The binder, a nanobody, covers a mostly helical surface of an HPt domain-containing protein from Fusobacterium ulcerans, where phenylalanines and leucines lie beside positively charged arginines.

Target sequence: MNYKEVLKEHGTDIEVTLLRFCQDEKLYKRFLERFFRGENVERIREICKDEKYQELEIATHTYKGVCGNLGLSKLQKYFEEIREKIRKENYENLEELIEKALKEKKELGEALEKSRDWY

Starting binder: DVQLVESGGGLVQPGGSLRLSCVASGFSFMLYLMGWVRQAPGKGLEWVSEIDFFMETKYADSVKGRFAISRDNAKNTLYLQMNRLKPEDTAVYYCARGEYDTRKFDYAGQGTQVTVSS

In silico complex, binder last:
């Protein structure tokens, strides 16, 4: 599969997203790579374990926005759910939700690296 | 046409706060590095702050801890929250954009005046 087919399988509306990037696939791939390799999103696991919920809300709000801009709709929804739970002071199953989000990030990132046209 | 329109400046006492806004049009706002530069009377341009696509922020040492940059990509708007203002912050503040490849500002608006005085 090419990288766009991988993204579609993970819920990305690739046509709308590439329009936001002015059809510049090189730029889009560079930003995707920065997100999957350069951002330490996984630190939210430790923030949650330490019960730093104000810090966690800020981080997930940021990641929701970045994922929305990149077209990563499934991840965006996970960060929205995590943020909403924190805002309502509902910490039940929060760690499980965080692990689901991080699993999706890992799986999508690995699938993109294995795609035919990633490099 | 690229347009950056700043607003929110004014006269404020030392210790006060102002919030600057910059409405952008004519380009894909979310793809650009956005920032603020300022020019004090009789001085050159000074870089103040910037925010990128990933919402990473940087500040000049002179404003760190007092100013907060933010962006709302849905509204094509850049903001600068300025707290604990000092007379040294008196300047014309310009909204600026830069392409990610160069990391240098390539366009700025007409500016908004901030005056901090007793």
């Amino acid at each position: 599969m090419n990288y766009k087919e991988v993204l579609k399988e993970h819920g990305t509306d690739i046509e709308v997203t590439l329009l936001r990037f002015c059809q510049d696939e090189k730029l889009y791939k560079r930003f995707l790579e920065r997100f999957f390799r350069g951002e330490n999103v996984e630190r939210i696991r430790e923030i949650c374990k330490d019960e730093k919920y104000q810090e966690l809300e800020i981080a997930t709000h940021t990641y929701k926005g970045v994922c929305g801009n990149l077209g990563l709709s499934k991840l965006q929804k996970y960060f929205e759910e995590i943020r909403e739970k924190i805002r309502k002071e509902n910490y039940e199953n929060l760690e499980e939700l965080i692990e689901k989000a991080l699993k999706e990030k890992k799986e999508l990132g690995e699938a993109l690296e294995k795609s035919r046209d990633w490099y | 046409d690229v347009q950056l329109v700043e607003s929110g400046g004014g006269l404020v006492q030392p210790g006060g706060s102002l919030r600057l806004s910059c409405v952008a049009s004519g380009f894909s706002f979310m793809l650009y590095l956005m920032g603020w530069v300022r020019q004090a009377p009789g001085k050159g341009l000074e870089w103040v702050s910037e925010i990128d696509f990933f919402m990473e922020t940087k500040y000049a040492d002179s404003v760190k801890g007092r100013f907060a940059i933010s962006r709302d990509n849905a509204k094509n708007t850049l903001y600068l929250q300025m707290n604990r203002l000092k007379p040294e912050d008196t300047a014309v503040y310009y909204c600026a954009r830069g392409e990610y490849d160069t990391r240098k500002f390539d366009y700025a608006g007409q500016g908004t005046q901030v005056t901090v005085s007793s």

Nothing here is measured: every structure and outcome is a computed prediction. Each design is compared with the reference, the best binder so far. Mutated residues belong to the binder, and their contact partners to the target. Numbering is sequential along each chain, with no antibody scheme.

Problem: Consider leucine 31 to isoleucine with phenylalanine 53 to isoleucine. Leu31 touches the target's Phe21 and Leu27, and Phe53 touches Phe21, Phe31, Asn69 and Leu70. Does the pair raise, lower, or preserve predicted binding?

Solution: It lowers it sharply, leaving no reliable binding pose. Losing a ring among hydrophobic neighbours is a plausible cause, though this design cannot separate the mutations.

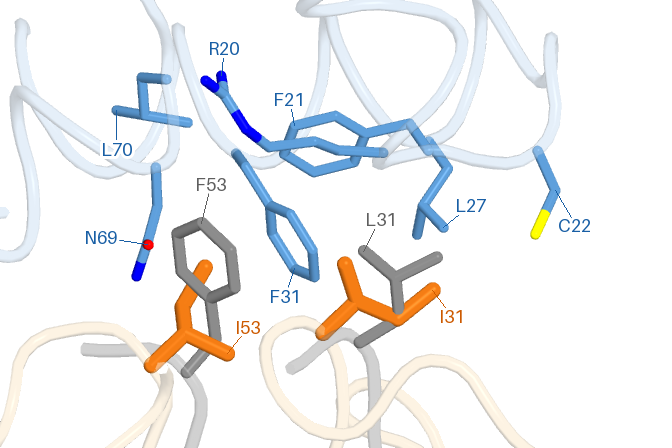
Leucine 31 and phenylalanine 53 (gray) each become isoleucine (orange), near target Phe21, Leu27 and Phe31 (blue). Dashes in these pictures mark polar contacts in a single prediction; a bond that most other predictions lack is treated as absent in the text.

Problem: Phe53 sits in that hydrophobic patch, and Asp101 forms a salt bridge with Arg30. Up, down, or flat: modelled binding after phenylalanine 53 to methionine and aspartate 101 to tryptophan?

Solution: Far down. The binder has no dependable placement. Either the lost ring or the lost charge could be responsible.

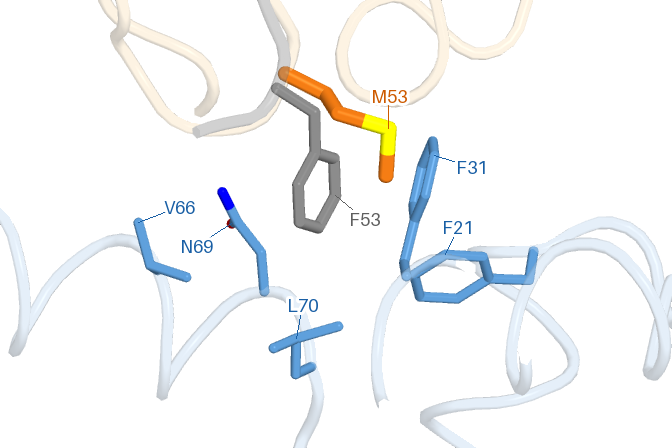
Phenylalanine 53 to methionine is overlaid on the earlier pose, near target Phe21, Phe31 and Leu70.

Problem: Leu31 meets Phe21 and Leu27, and Asp101 pairs with Arg30. Is leucine 31 to isoleucine with aspartate 101 to glutamate predicted to give a stronger or weaker binder?

Solution: A stronger one, which becomes the reference. Ile31 keeps both partners, Glu101 keeps the salt bridge while also resting against Arg30, and binder Ser28 gains a hydrogen bond to target Arg20's backbone. Either mutation might improve the fit.

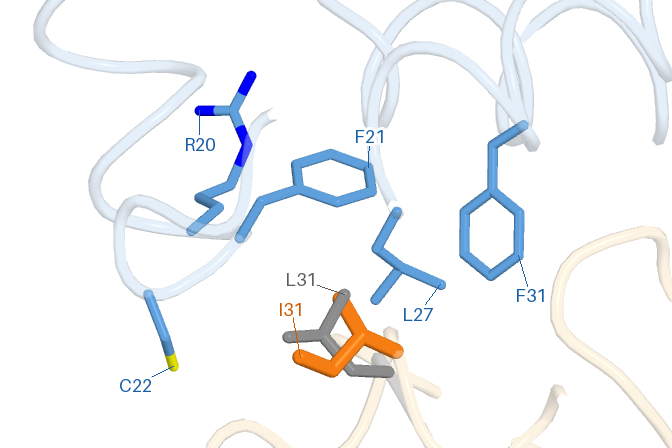
Leucine 31 to isoleucine appears beside target Phe21 and Leu27.

Problem: Met30 lies against Arg20, Phe21 and Asn69, and Glu101 pairs with Arg30. What happens to predicted affinity with methionine 30 to tryptophan and glutamate 101 to aspartate?

Solution: It falls steeply, and no convincing complex emerges. Tryptophan may be too bulky, though the acid also changes.

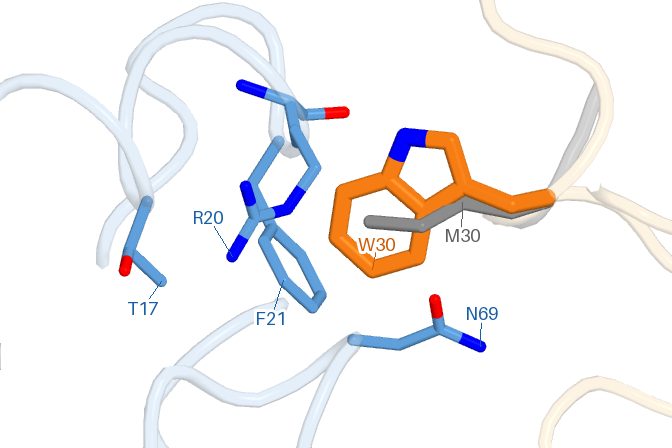
Methionine 30 to tryptophan is overlaid on the earlier pose, near target Arg20, Phe21 and Asn69.

Problem: Consider glutamate 101 to aspartate alone, shortening the acid that rests on Arg30. Does it raise, lower, or preserve computed binding?

Solution: It roughly preserves it, and the reference keeps Glu101. Asp101 still forms the salt bridge, so either acid seems adequate. This points to Trp30 for the preceding loss and Ile31 for the earlier gain.

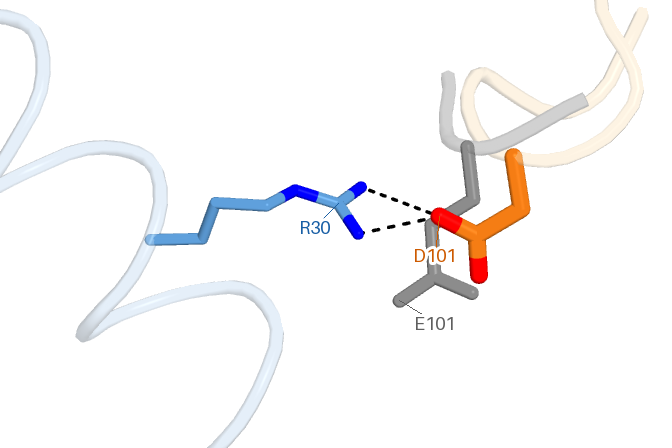
Glutamate 101 to aspartate appears beside target Arg30.

Problem: Phe53 contacts Phe21, Phe31, Asn69 and Leu70. Up, down, or flat: predicted binding after phenylalanine 53 to leucine?

Solution: Far down, with no trustworthy pose. Leucine is hydrophobic too, so the patch probably needs a broad aromatic ring, consistent with the isoleucine and methionine designs.

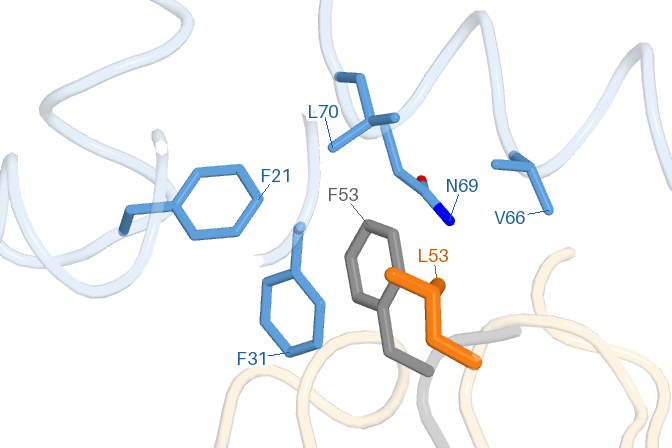
Phenylalanine 53 to leucine appears among target Phe21, Phe31 and Leu70.

Problem: Phe54 nestles among Phe31, Arg34, Phe35, Glu39 and Val66, and Glu101 pairs with Arg30. Is phenylalanine 54 to isoleucine with glutamate 101 to leucine expected to give a stronger or weaker binder?

Solution: A much weaker one, which cannot be placed reliably. A well-surrounded ring and a salt bridge disappear together, and either could matter.

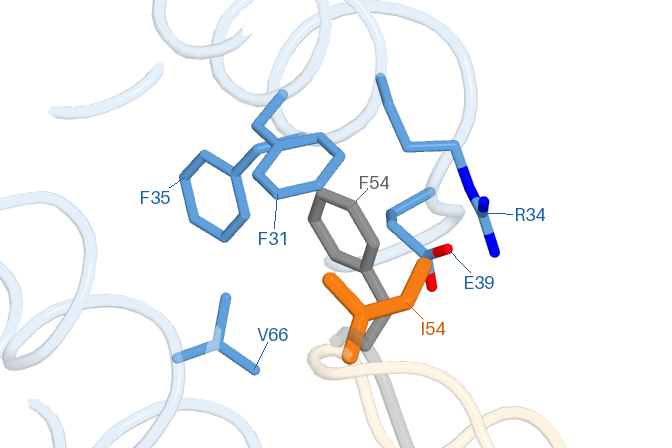
Phenylalanine 54 to isoleucine is overlaid on the earlier pose, near target Phe31, Arg34 and Phe35.

Problem: Tyr100 touches Arg30 and Phe31 and hydrogen-bonds to Arg34, while Glu101 pairs with Arg30. What happens to modelled affinity with tyrosine 100 to histidine and glutamate 101 to aspartate?

Solution: It rises, and both mutations enter the reference. His100 rests on Leu27, while Asp101 keeps the salt bridge and touches Phe31. Since aspartate alone changes little, the smaller ring probably drives the gain.

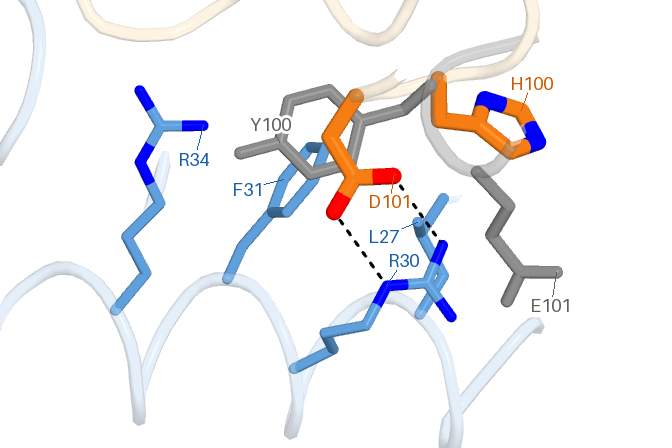
Tyrosine 100 to histidine and glutamate 101 to aspartate appear with target Leu27, Arg30, Phe31 and Arg34.

Problem: Consider glutamate 56 to tyrosine. Glu56 makes a salt bridge with Arg34 and a hydrogen bond with Asn40. Does the mutation raise, lower, or preserve predicted binding?

Solution: It lowers it. Tyr56 lies against Arg34 and Glu39, hydrogen-bonding to the latter, and binder Asp101 loses target Phe31. The new contacts apparently cannot replace the charge pair.

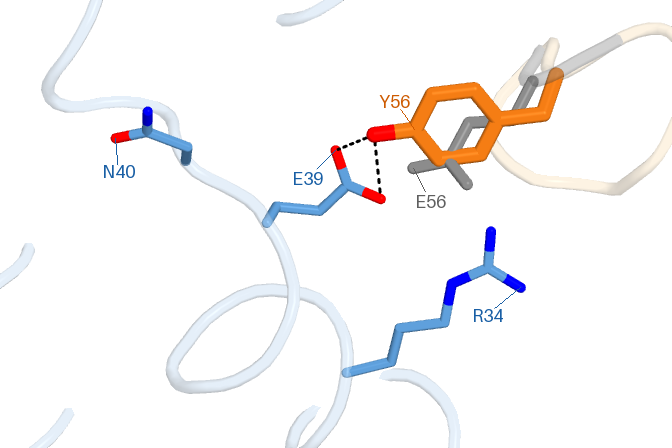
Glutamate 56 to tyrosine appears with target Arg34, Glu39 and Asn40.

Problem: Met30 now touches Arg20 and Asn69. Up, down, or flat: computed binding after methionine 30 to leucine?

Solution: Up, and Leu30 joins the reference. Its partners are unchanged, so contacts do not explain the gain. Perhaps the less flexible leucine costs less to hold in place.

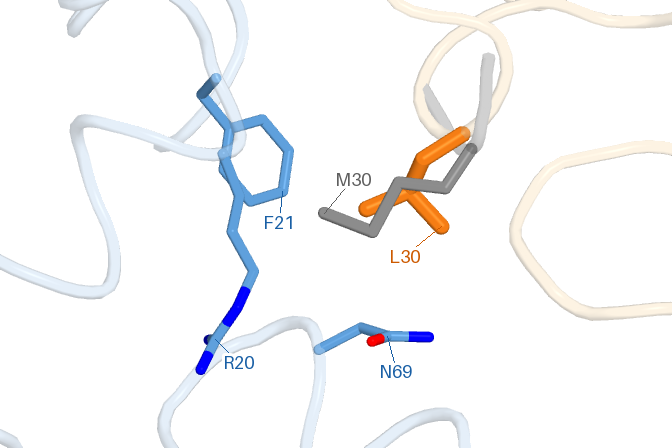
Methionine 30 to leucine appears beside target Arg20, Phe21 and Asn69.

Problem: Ile31 touches Phe21 and Leu27, and Phe54 touches Phe31, Arg34, Phe35 and Val66. What happens to predicted affinity with isoleucine 31 to asparagine and phenylalanine 54 to tryptophan?

Solution: It drops greatly, leaving the pose uncertain. A polar amide may suit the oily surface poorly, the larger ring may crowd its site, or both.

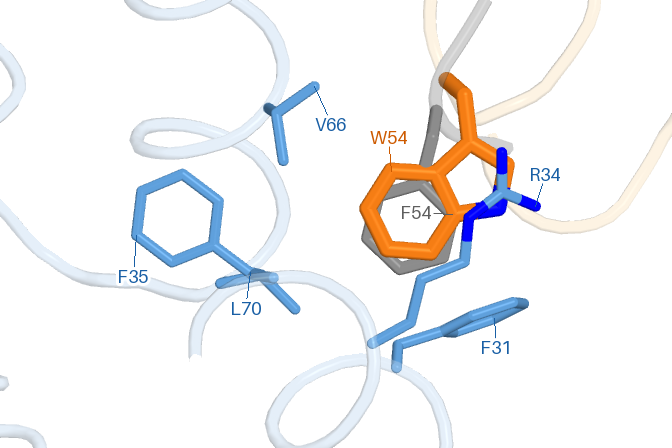
Phenylalanine 54 to tryptophan appears among target Phe31, Arg34, Phe35 and Val66.

Problem: Leu30 meets Arg20 and Asn69, and Ile31 meets Phe21 and Leu27. Is leucine 30 to threonine with isoleucine 31 to leucine predicted to give a stronger or weaker binder?

Solution: A far weaker one. Thr30 only grazes Asn69, and Leu31 retains just Phe21. Thinner packing across both positions is the likely cause.

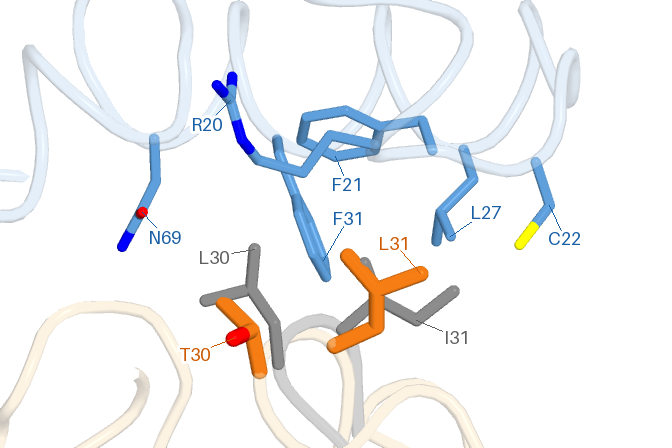
Leucine 30 to threonine and isoleucine 31 to leucine appear near target Arg20, Phe21, Leu27 and Asn69.

Problem: Consider leucine 30 to methionine with threonine 57 to isoleucine. Leu30 touches Arg20 and Asn69, while Thr57 has no lasting target contact. Does the pair raise, lower, or preserve modelled binding?

Solution: It lowers it. Met30 keeps both partners, Ile57 gains none, and binder Ile31 loses target Leu27. This fits the earlier preference for Leu30, although Ile57 may contribute.

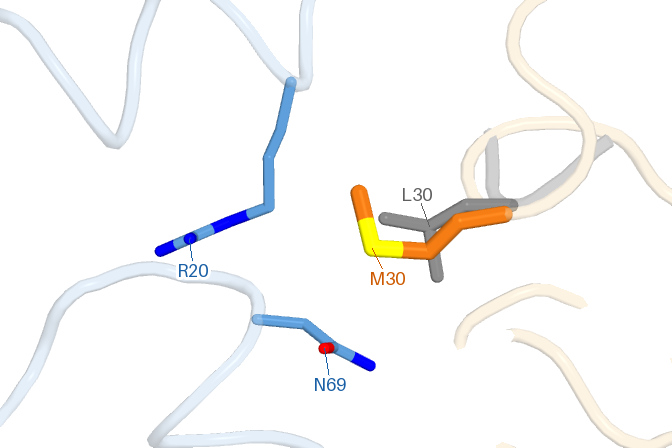
Leucine 30 to methionine appears beside target Arg20 and Asn69.

Problem: His100 rests on Leu27. Up, down, or flat: predicted binding after histidine 100 to tyrosine?

Solution: Down. Tyr100 touches Phe31 instead, supporting the idea that the smaller histidine fits this spot better.

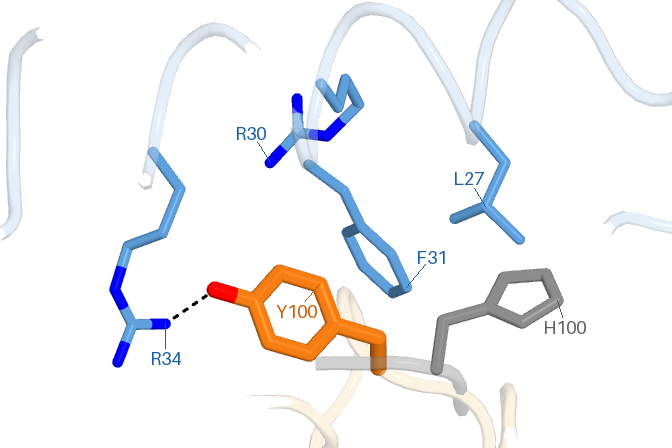
Histidine 100 to tyrosine appears with target Leu27, Arg30, Phe31 and Arg34.

Problem: Ser28 only brushes Arg20 and Cys22, while Ile31 contacts Phe21 and Leu27. Is serine 28 to histidine with isoleucine 31 to leucine expected to give a stronger or weaker binder?

Solution: Neither; predicted binding is about equal, and the reference stays. His28 lies against Arg20 and Cys22, Leu31 keeps both partners, and binder His100 gains target Phe31. The added contacts may be worth little, or may offset a cost of Leu31.

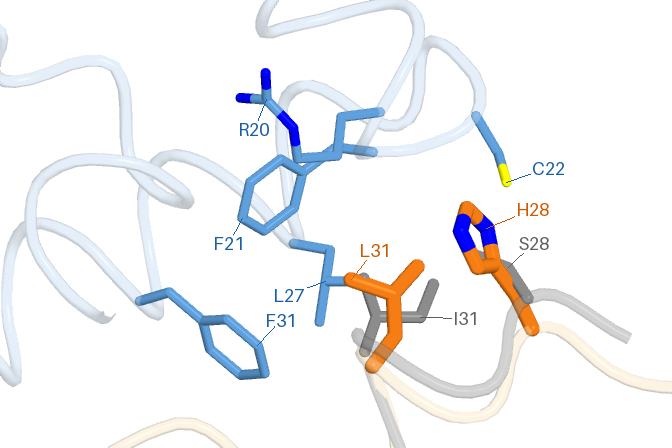
Serine 28 to histidine and isoleucine 31 to leucine appear near target Arg20, Phe21, Cys22 and Leu27.

Problem: Ser28 makes only glancing contact with Arg20 and Cys22. What happens to computed affinity with serine 28 to phenylalanine?

Solution: It falls. Phe28 rests on Cys22, binder His100 trades target Leu27 for Phe31, and binder Asp101 adds packing against Arg30. The large ring may nudge the binder into a poorer fit.

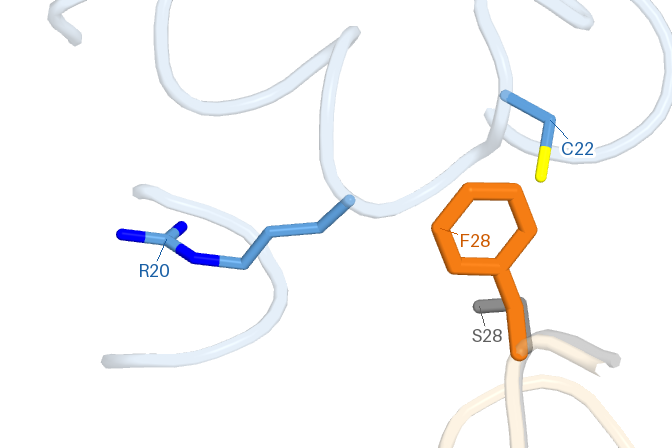
Serine 28 to phenylalanine appears beside target Arg20 and Cys22.

The best design carries methionine 30 to leucine, leucine 31 to isoleucine and tyrosine 100 to histidine, with position 101 back at aspartate. It is predicted to bind far better than the start, with moderate confidence in the modelled interface.

Final binder: DVQLVESGGGLVQPGGSLRLSCVASGFSFLIYLMGWVRQAPGKGLEWVSEIDFFMETKYADSVKGRFAISRDNAKNTLYLQMNRLKPEDTAVYYCARGEHDTRKFDYAGQGTQVTVSS

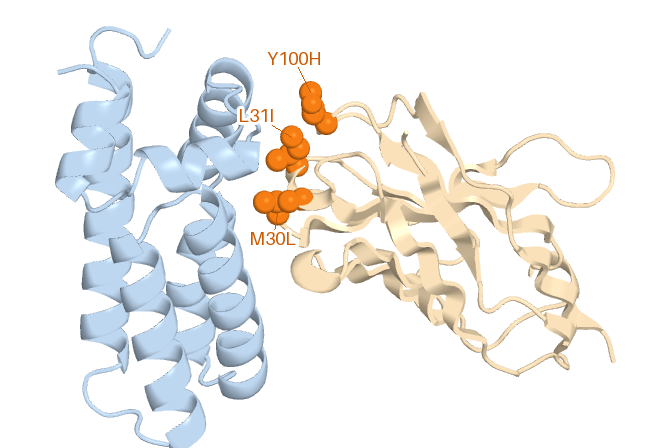
The final complex shows the target in pale blue and the binder in pale orange, with side chains that differ from the start as orange spheres.

The predictions favor an aromatic core on the binder: Phe53 against the target's Phe21, Phe31, Asn69 and Leu70, and Phe54 against its Phe31, Arg34, Phe35 and Val66. The case for Phe53 is firmer, since Phe54 never changes alone. Around this core they favor medium-sized hydrophobic side chains at binder positions 30 and 31, preferably leucine and isoleucine respectively, and histidine over tyrosine at 100. Binder acids meet the target's arginines: aspartate or glutamate at 101 pairs with Arg30, while Glu56 and the unvaried Asp52 pair with Arg34.

The predictions disfavor designs that replace either core phenylalanine, remove the charge at 56 or 101, put tryptophan at 30 or phenylalanine at 28, or bring small polar residues to 30 or 31, though several of these changes occur only alongside another mutation.